Scientist: The target is Darcynin 1 from Rhodobacterales: MTQTPARPPQTTGPAPVPLTVFLLLRARPSWLALDRSAREALAGPALAEAFGARGIRLRHFDAEAFHGRVSDIAMAEVDGPLAWHCAMERLRDSPLLARDHFEVVDILPAIEDGFRLYEAAAATLPQT

The starting binder is a nanobody, numbered sequentially rather than by an antibody scheme: QWQLVESGGGLVQAGGSLRLSCTASGFTVSSYGQGWYRQTAGNEREWVAFISRGGTTNYADSVKGRFTISRDNAKNTVYLQMNSLKPEDTAVYYCATFDISTEDGGEIYFYWGQGTPVTVSS

Predicted starting complex, target first:
Amino acid sequence: MTQTPARPPQTTGPAPVPLTVFLLLRARPSWLALDRSAREALAGPALAEAFGARGIRLRHFDAEAFHGRVSDIAMAEVDGPLAWHCAMERLRDSPLLARDHFEVVDILPAIEDGFRLYEAAAATLPQT
Amino acid sequence: QWQLVESGGGLVQAGGSLRLSCTASGFTVSSYGQGWYRQTAGNEREWVAFISRGGTTNYADSVKGRFTISRDNAKNTVYLQMNSLKPEDTAVYYCATFDISTEDGGEIYFYWGQGTPVTVSS
């Protein structure tokens, strides 16, 4: 029974209202033909350049059992649309997209718990 | 907690060699992937080399044949051997560790060292 050491936080410091972006991907045959080590050697550099170097937190979900076209979902927390644009530009130039290992099926930006944020903003409006 | 400390940077003449070290504490380097990155002033951080937990290596085209990434598990250290150095290799070099395994659930972690400067004079 092995205890995993505590992982450090990926970013620290003040953040604006986060934008959550769901990147819906389909793995292509060229990706499926790779072994695990080869996949890591391609994905590691690509994700670190696009997301890790920008302090963007990232989660991965397997979707192939639940959807006919989407195999993978990446959930990213970004500081706004420009941060996402820069990360996505870097990812499009990476081997993951530029060598057709994955197809982008959809990009779904959202605000986590947006009604609570709306209520907080409404509470600061002037009262006459 | 987790720390990565780079060392071995400095001033070297073009054509020379330098070995960078990245010593980890708080975790075991063989349990994760590691990479070397570099950054020049006013530019984004650029990937240089990668070693997977299983030992598979990959390199940026600009350094293939000149740079070698390796890992010494007994010293919990990752190395970047840089040969045939060029002025365009001048940068701050960063070590990173990350976990992109699907075995542990969803969150992908990136952790960076503080960087070590390398200057290659013409």

How does it sit?

Colleague: Every structure and outcome here comes from computation, and none is measured. The binder lies along the target's helical stretch from S37 to R54. CDR2 meets the end around target E40, while framework Y37 and W47 and CDR3's F98 and F110 cover the middle. Binder E44 forms salt bridges with target R54 and R90, and the CDR3 backbone hydrogen-bonds to a target strand at L58 and H60.

Scientist: The first trial is F110V+Y111F. In CDR3, F110 rests against target L47, A48 and G52, and Y111 against target P8. Gain, loss or no change?

Colleague: A predicted loss, with no reliable placement on the target. Valine may be too short to cover that helical surface, though the mutations aren't separated.

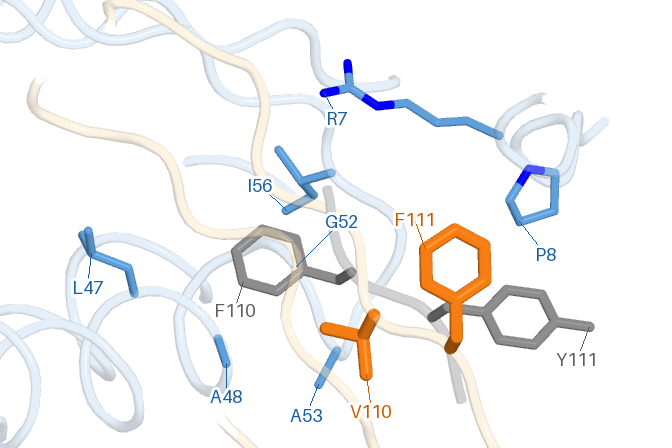
F110V+Y111F near target P8, L47, A48 and G52, with old side chains gray, new ones orange and target residues blue. Each close-up shows one of several predicted models, with close polar atoms joined by dashes; the text counts only contacts that most of the models share.

Scientist: Binder F50, in CDR2, covers target E40, A41 and P45. In CDR3, I100 meets target E40 and T102 grazes target H60. Is F50M+I100V+T102N an improvement or a regression over the incumbent, our best design so far?

Colleague: A large predicted regression, and the pose becomes uncertain. Flexible methionine may replace the flat ring poorly, but any of these mutations could contribute.

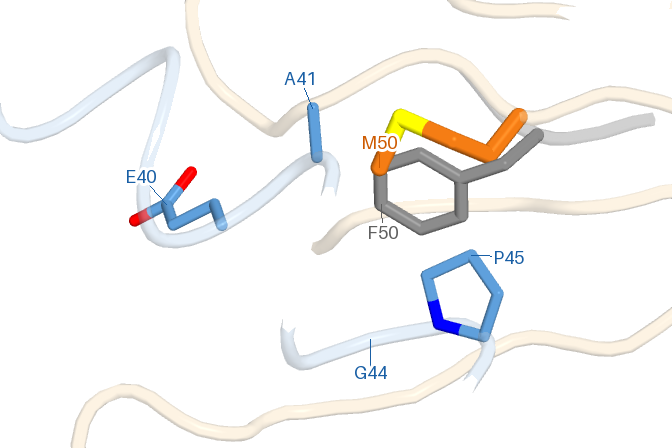
F50M beside target E40, A41, G44 and P45.

Scientist: Binder R53 forms a salt bridge with target E40, T56 hydrogen-bonds to target S37, and Y109 leans on target R7. Would you expect R53N+T56Y+Y109H to help engagement?

Colleague: No, modelled engagement seems unaffected, so the incumbent stays. N53 only brushes target E40, H109 has no stable contact, and some framework contacts go. Y56 lies against target A41, which may compensate.

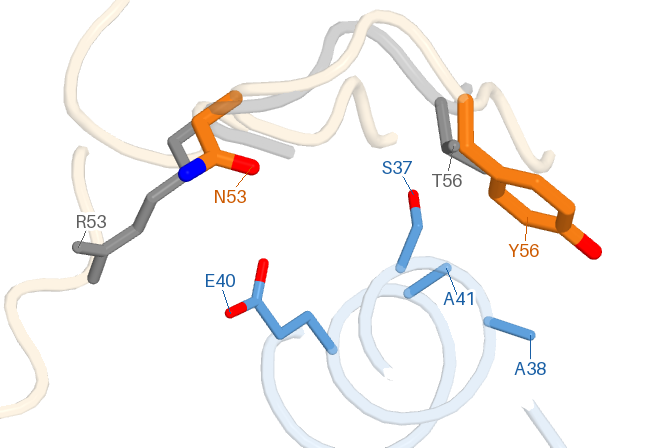
T56Y and R53N with target S37, E40 and A41.

Scientist: In CDR2, S52 hydrogen-bonds to target S37, while CDR3's D99 has no regular target partner. Gain, loss or no change from S52A+D99V?

Colleague: A predicted gain, making this the incumbent. A52 nestles against target S37, E40 and A41. Binder T56 adds a backbone hydrogen bond to target S37 and F50 reaches target G44, though R45 loses its bond to target R90. A small methyl group may let CDR2 sit closer. V99 stays off the target but could matter indirectly.

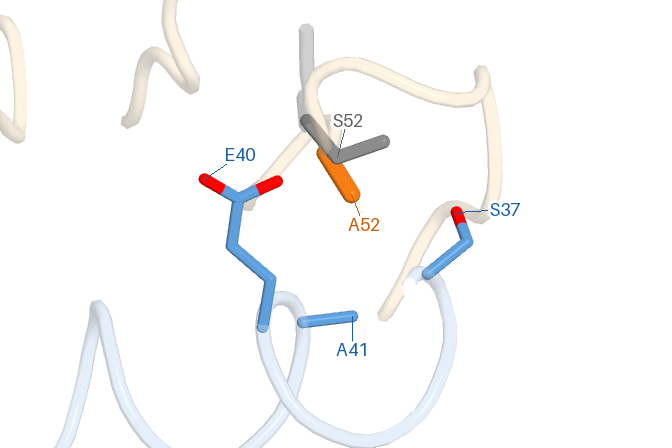
S52A beside target S37, E40 and A41.

Scientist: CDR1's Y32 makes no lasting contact, and CDR3's D104 now just grazes target R59. Is Y32F+D104L an improvement or a regression?

Colleague: Neither; it is predicted to perform on par and isn't kept. Neither new residue holds the target, so the added hydrophobicity probably has nothing to work against.

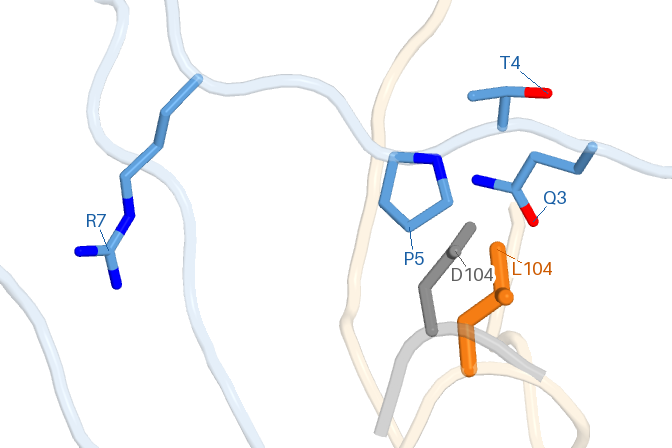
D104L with target Q3, T4, P5 and R7.

Scientist: Binder G105 skims target R59 and H60, G106 pairs backbones with target H60, and F110 covers target L47, A48 and G52. Should G105W+G106L+F110M help?

Colleague: No, it is expected to hinder engagement. W105 lies against target R57, R59 and M75, L106 bonds to target L58 instead, and M110 meets target A48 and A53. The binder shifts, losing framework contacts with target A48, E49 and R90. The new bulk may gain local contacts at the expense of overall fit.

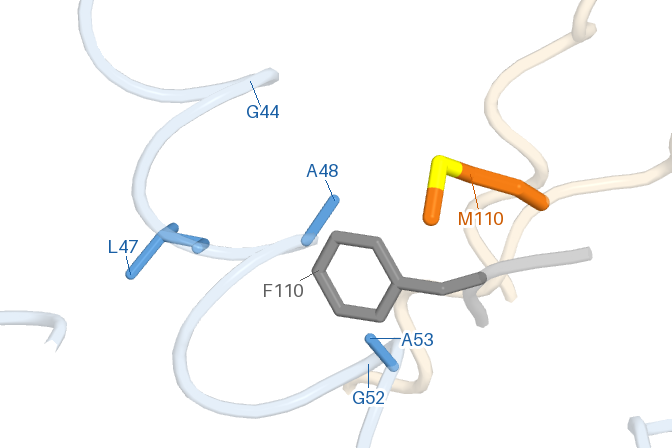
F110M among target L47, A48, G52 and A53.

Scientist: Next is G54N+F110V. CDR2's G54 lightly touches target S37, and F110 still covers target L47, A48 and G52. Gain, loss or no change?

Colleague: A large predicted loss, without a trustworthy pose. F110V has now appeared in two losing variants, which casts suspicion on it, although G54N may add its own cost.

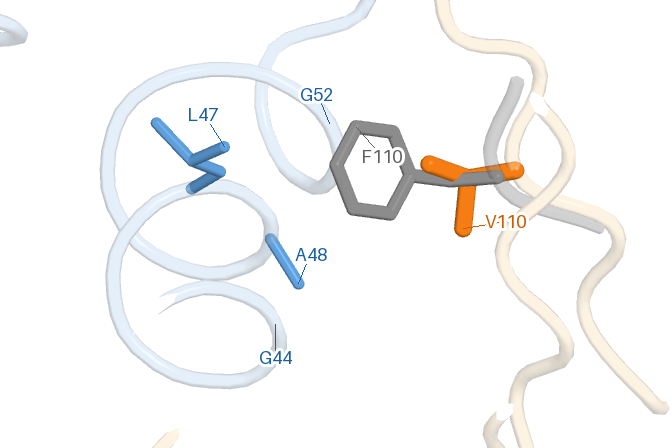
F110V laid onto the earlier design's pose, near target L47, A48 and G52.

Scientist: Binder G54 grazes target S37, N58 grazes target A41 and L42, and F98 sits against target E40, G44 and L47. Is G54S+N58Y+F98G an improvement or a regression?

Colleague: A large regression in the prediction, with no dependable pose to inspect. Glycine at 98 might loosen the base of CDR3, or the larger CDR2 residues might crowd the helix.

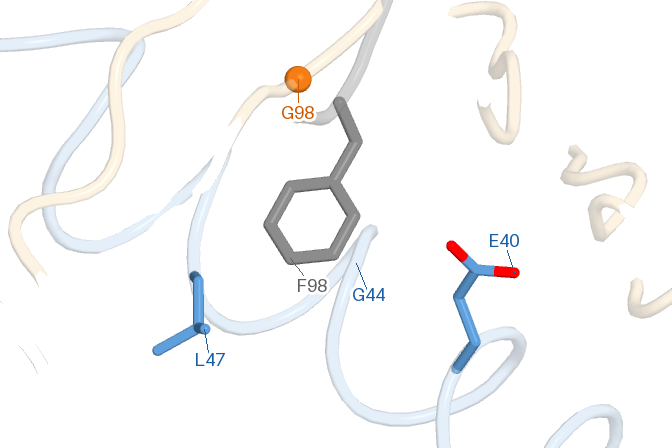
F98G laid onto the earlier design's pose, near target E40, G44 and L47.

Scientist: Would you expect Y32M+G106R to help? Binder Y32 has no settled contact, and G106 has its backbone bond to target H60.

Colleague: No, predicted binding is far worse, and the placement is unclear. I suspect position 106, where glycine may permit a backbone shape that suits the target strand.

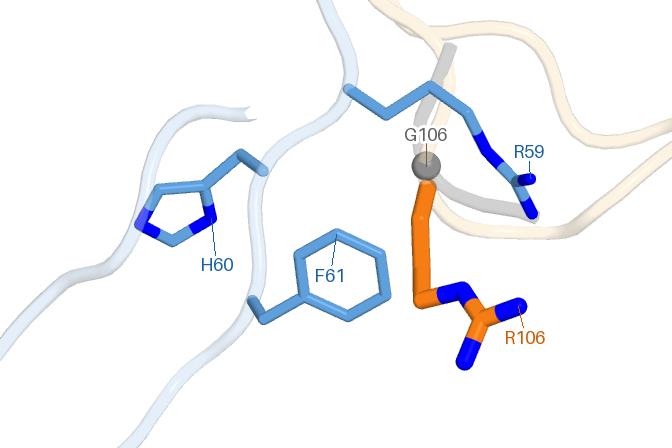
G106R beside target R59, H60 and F61.

Scientist: In the incumbent's CDR3, neither I100 nor Y111 touches the target consistently. Gain, loss or no change from I100R+Y111F?

Colleague: A computed gain, and both mutations carry forward. R100 hydrogen-bonds to target H60 and rests against it, while binder F110 also reaches target G44. F111 remains unengaged, so arginine's long reach and polar tip are the likelier explanation, though unproven.

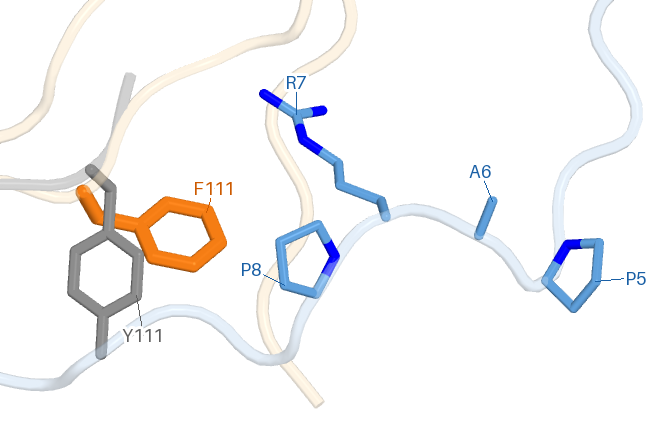
Y111F with target P5, A6, R7 and P8.

Scientist: Binder A52 contacts target S37, E40 and A41, F98 contacts target E40, G44 and L47, and E103 has no steady partner. Is A52S+F98P+E103R an improvement or a regression?

Colleague: Neither; modelled binding is on par, and the incumbent stays. S52 hydrogen-bonds to target S37, while P98 and R103 make no lasting contact. Binder G33 gains a backbone bond to target E40, but binder T56, N58 and R100 lose hydrogen bonds. The ring at 98 looks dispensable here.

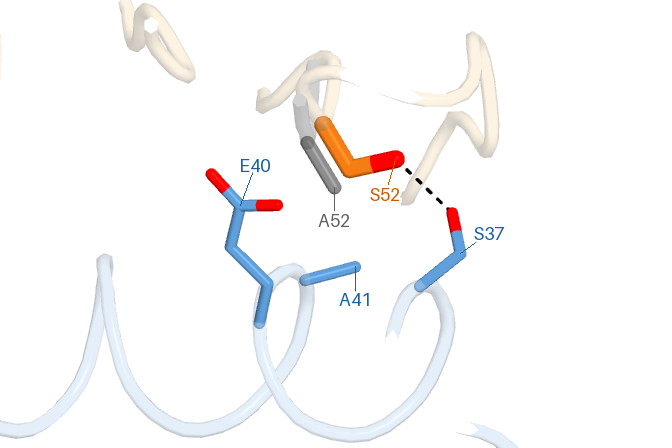
A52S beside target S37, E40 and A41.

Scientist: Binder F98 and F110 share target G44 and L47, with F98 also on target E40 and F110 on target A48 and G52. Should F98R+F110M help?

Colleague: No, it is predicted to hinder engagement. R98 retains only target G44, and M110 only target A48. Binder R53 gains a salt bridge to target E40, but G106 loses its bond to target H60. Thinner coverage of the helix may unsettle the loop.

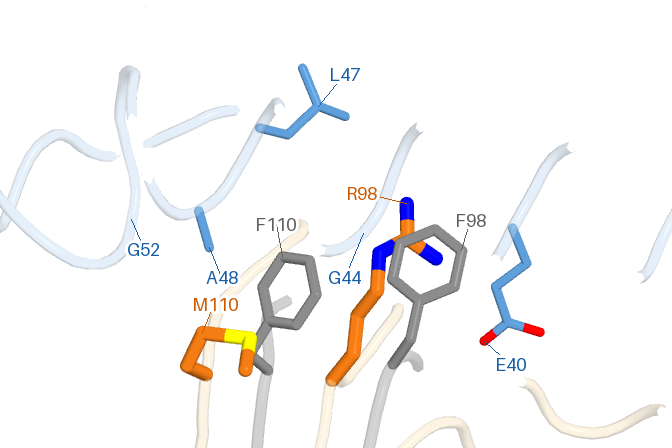
F110M and F98R with target E40, G44, L47, A48 and G52.

Scientist: Now F98V+E103R+F111Y. Binder F98 touches target E40, G44 and L47, while the other two have no regular contacts. Gain, loss or no change?

Colleague: A predicted gain, giving a new incumbent. V98 merely brushes target G44, and R103 and Y111 stay unengaged. Binder W112 picks up target A53, while contacts with target A41 and H60 thin out. These contacts don't explain the gain.

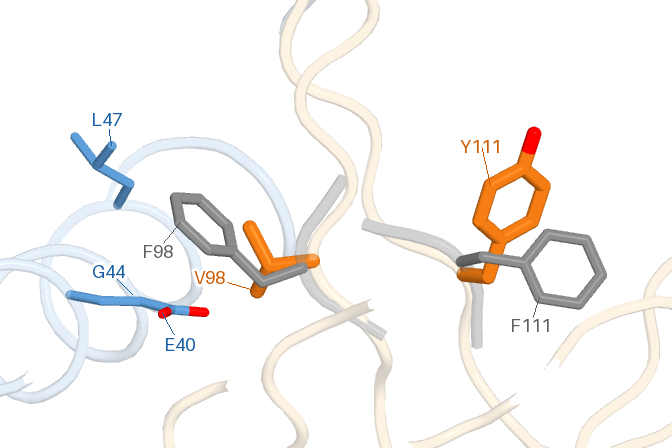
F98V and F111Y with target E40, G44 and L47.

Scientist: Binder R53 holds target E40 through packing, a salt bridge and a backbone hydrogen bond, and G106 pairs with target H60. Is R53N+G106Y an improvement or a regression?

Colleague: A modelled regression. N53 keeps just the backbone bond, and Y106 only skims target R59 and H60. R53N was tolerated in an earlier combination, so disrupted strand pairing seems the stronger suspect.

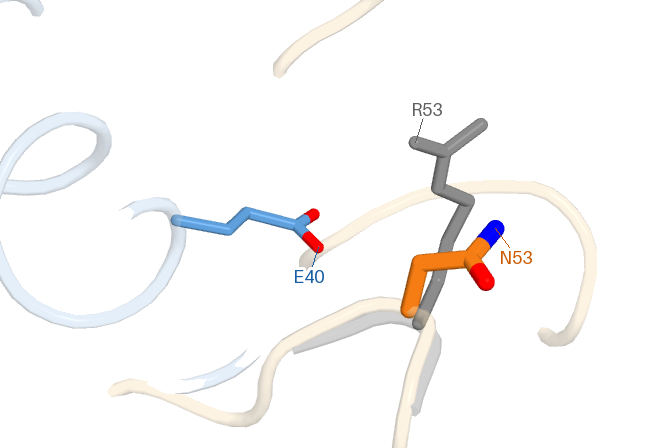
R53N beside target E40, with the old binder laid onto the new pose.

Scientist: Binder R100 bonds to target H60, and F110 covers target L47, A48 and G52. Would you expect R100I+F110W to help?

Colleague: No, predicted engagement weakens. W110 keeps those partners and adds target F51, but I100 lets go of target H60 and binder W112 loses target A48. Losing arginine may be the cost, or the larger ring may displace its neighbor.

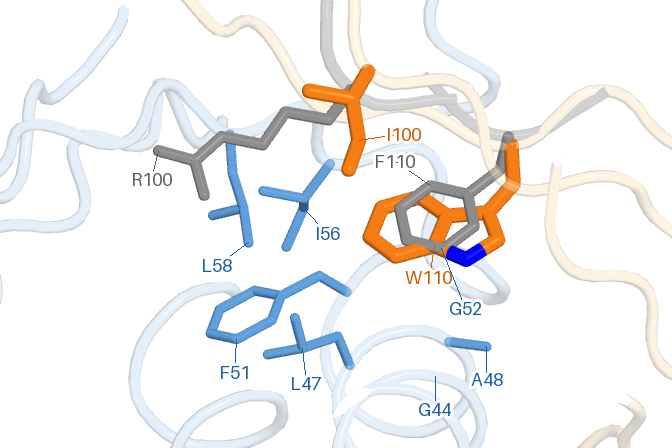
F110W and R100I with target L47, A48, F51 and G52, the old binder laid onto the new pose.

Scientist: Binder A52 sits against target S37 and E40, and I108 pairs backbones with target L58. Gain, loss or no change from A52R+I108V?

Colleague: A large predicted loss, leaving no credible pose. Arginine probably overfills a space that accepts alanine or serine, though I108V may contribute.

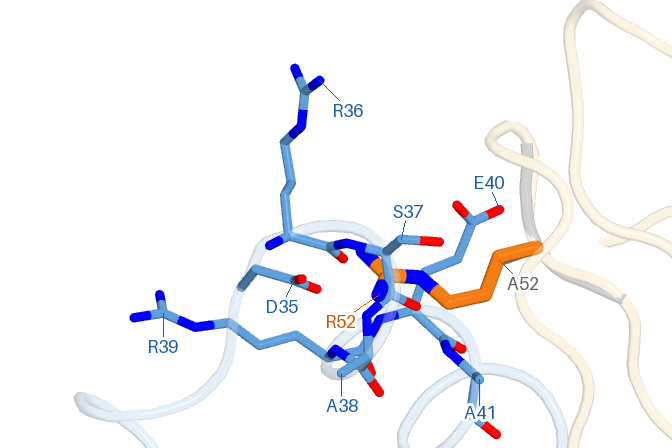
A52R laid onto the earlier design's pose, near target S37, E40 and A41.

Scientist: Which design comes out best?

Colleague: The incumbent carrying S52A+F98V+D99V+I100R+E103R, predicted to bind far better than the start, with a confidently modelled interface: QWQLVESGGGLVQAGGSLRLSCTASGFTVSSYGQGWYRQTAGNEREWVAFIARGGTTNYADSVKGRFTISRDNAKNTVYLQMNSLKPEDTAVYYCATVVRSTRDGGEIYFYWGQGTPVTVSS

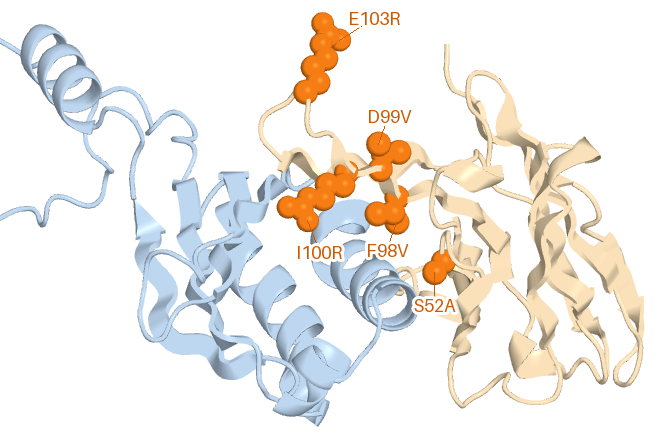
The final complex, with the target pale blue, the binder pale orange and side chains that differ from the start as orange spheres.

Scientist: What does this target want from a binder?

Colleague: The mutations came in groups, so individual preferences are inferences. Along the target's helical face, the predictions favor aromatic coverage from binder Y37, W47, F50, F110 and W112, with a small residue at binder 52. Binder 98 needs no ring, and the best design has valine there.

Along the strand, they favor backbone pairing from binder G106 and I108 to target H60 and L58, with binder R100 also reaching that histidine. The best design keeps complementary charges too: binder E44 with target R54 and R90, binder E107 with target R57, and binder R53 with target E40.

In the binder, the predictions argue against bulk at 52 and against replacing G106 or F110, since every variant that did so fared worse. Thinner evidence cautions against changing F50 or G54, or putting glycine or arginine at 98.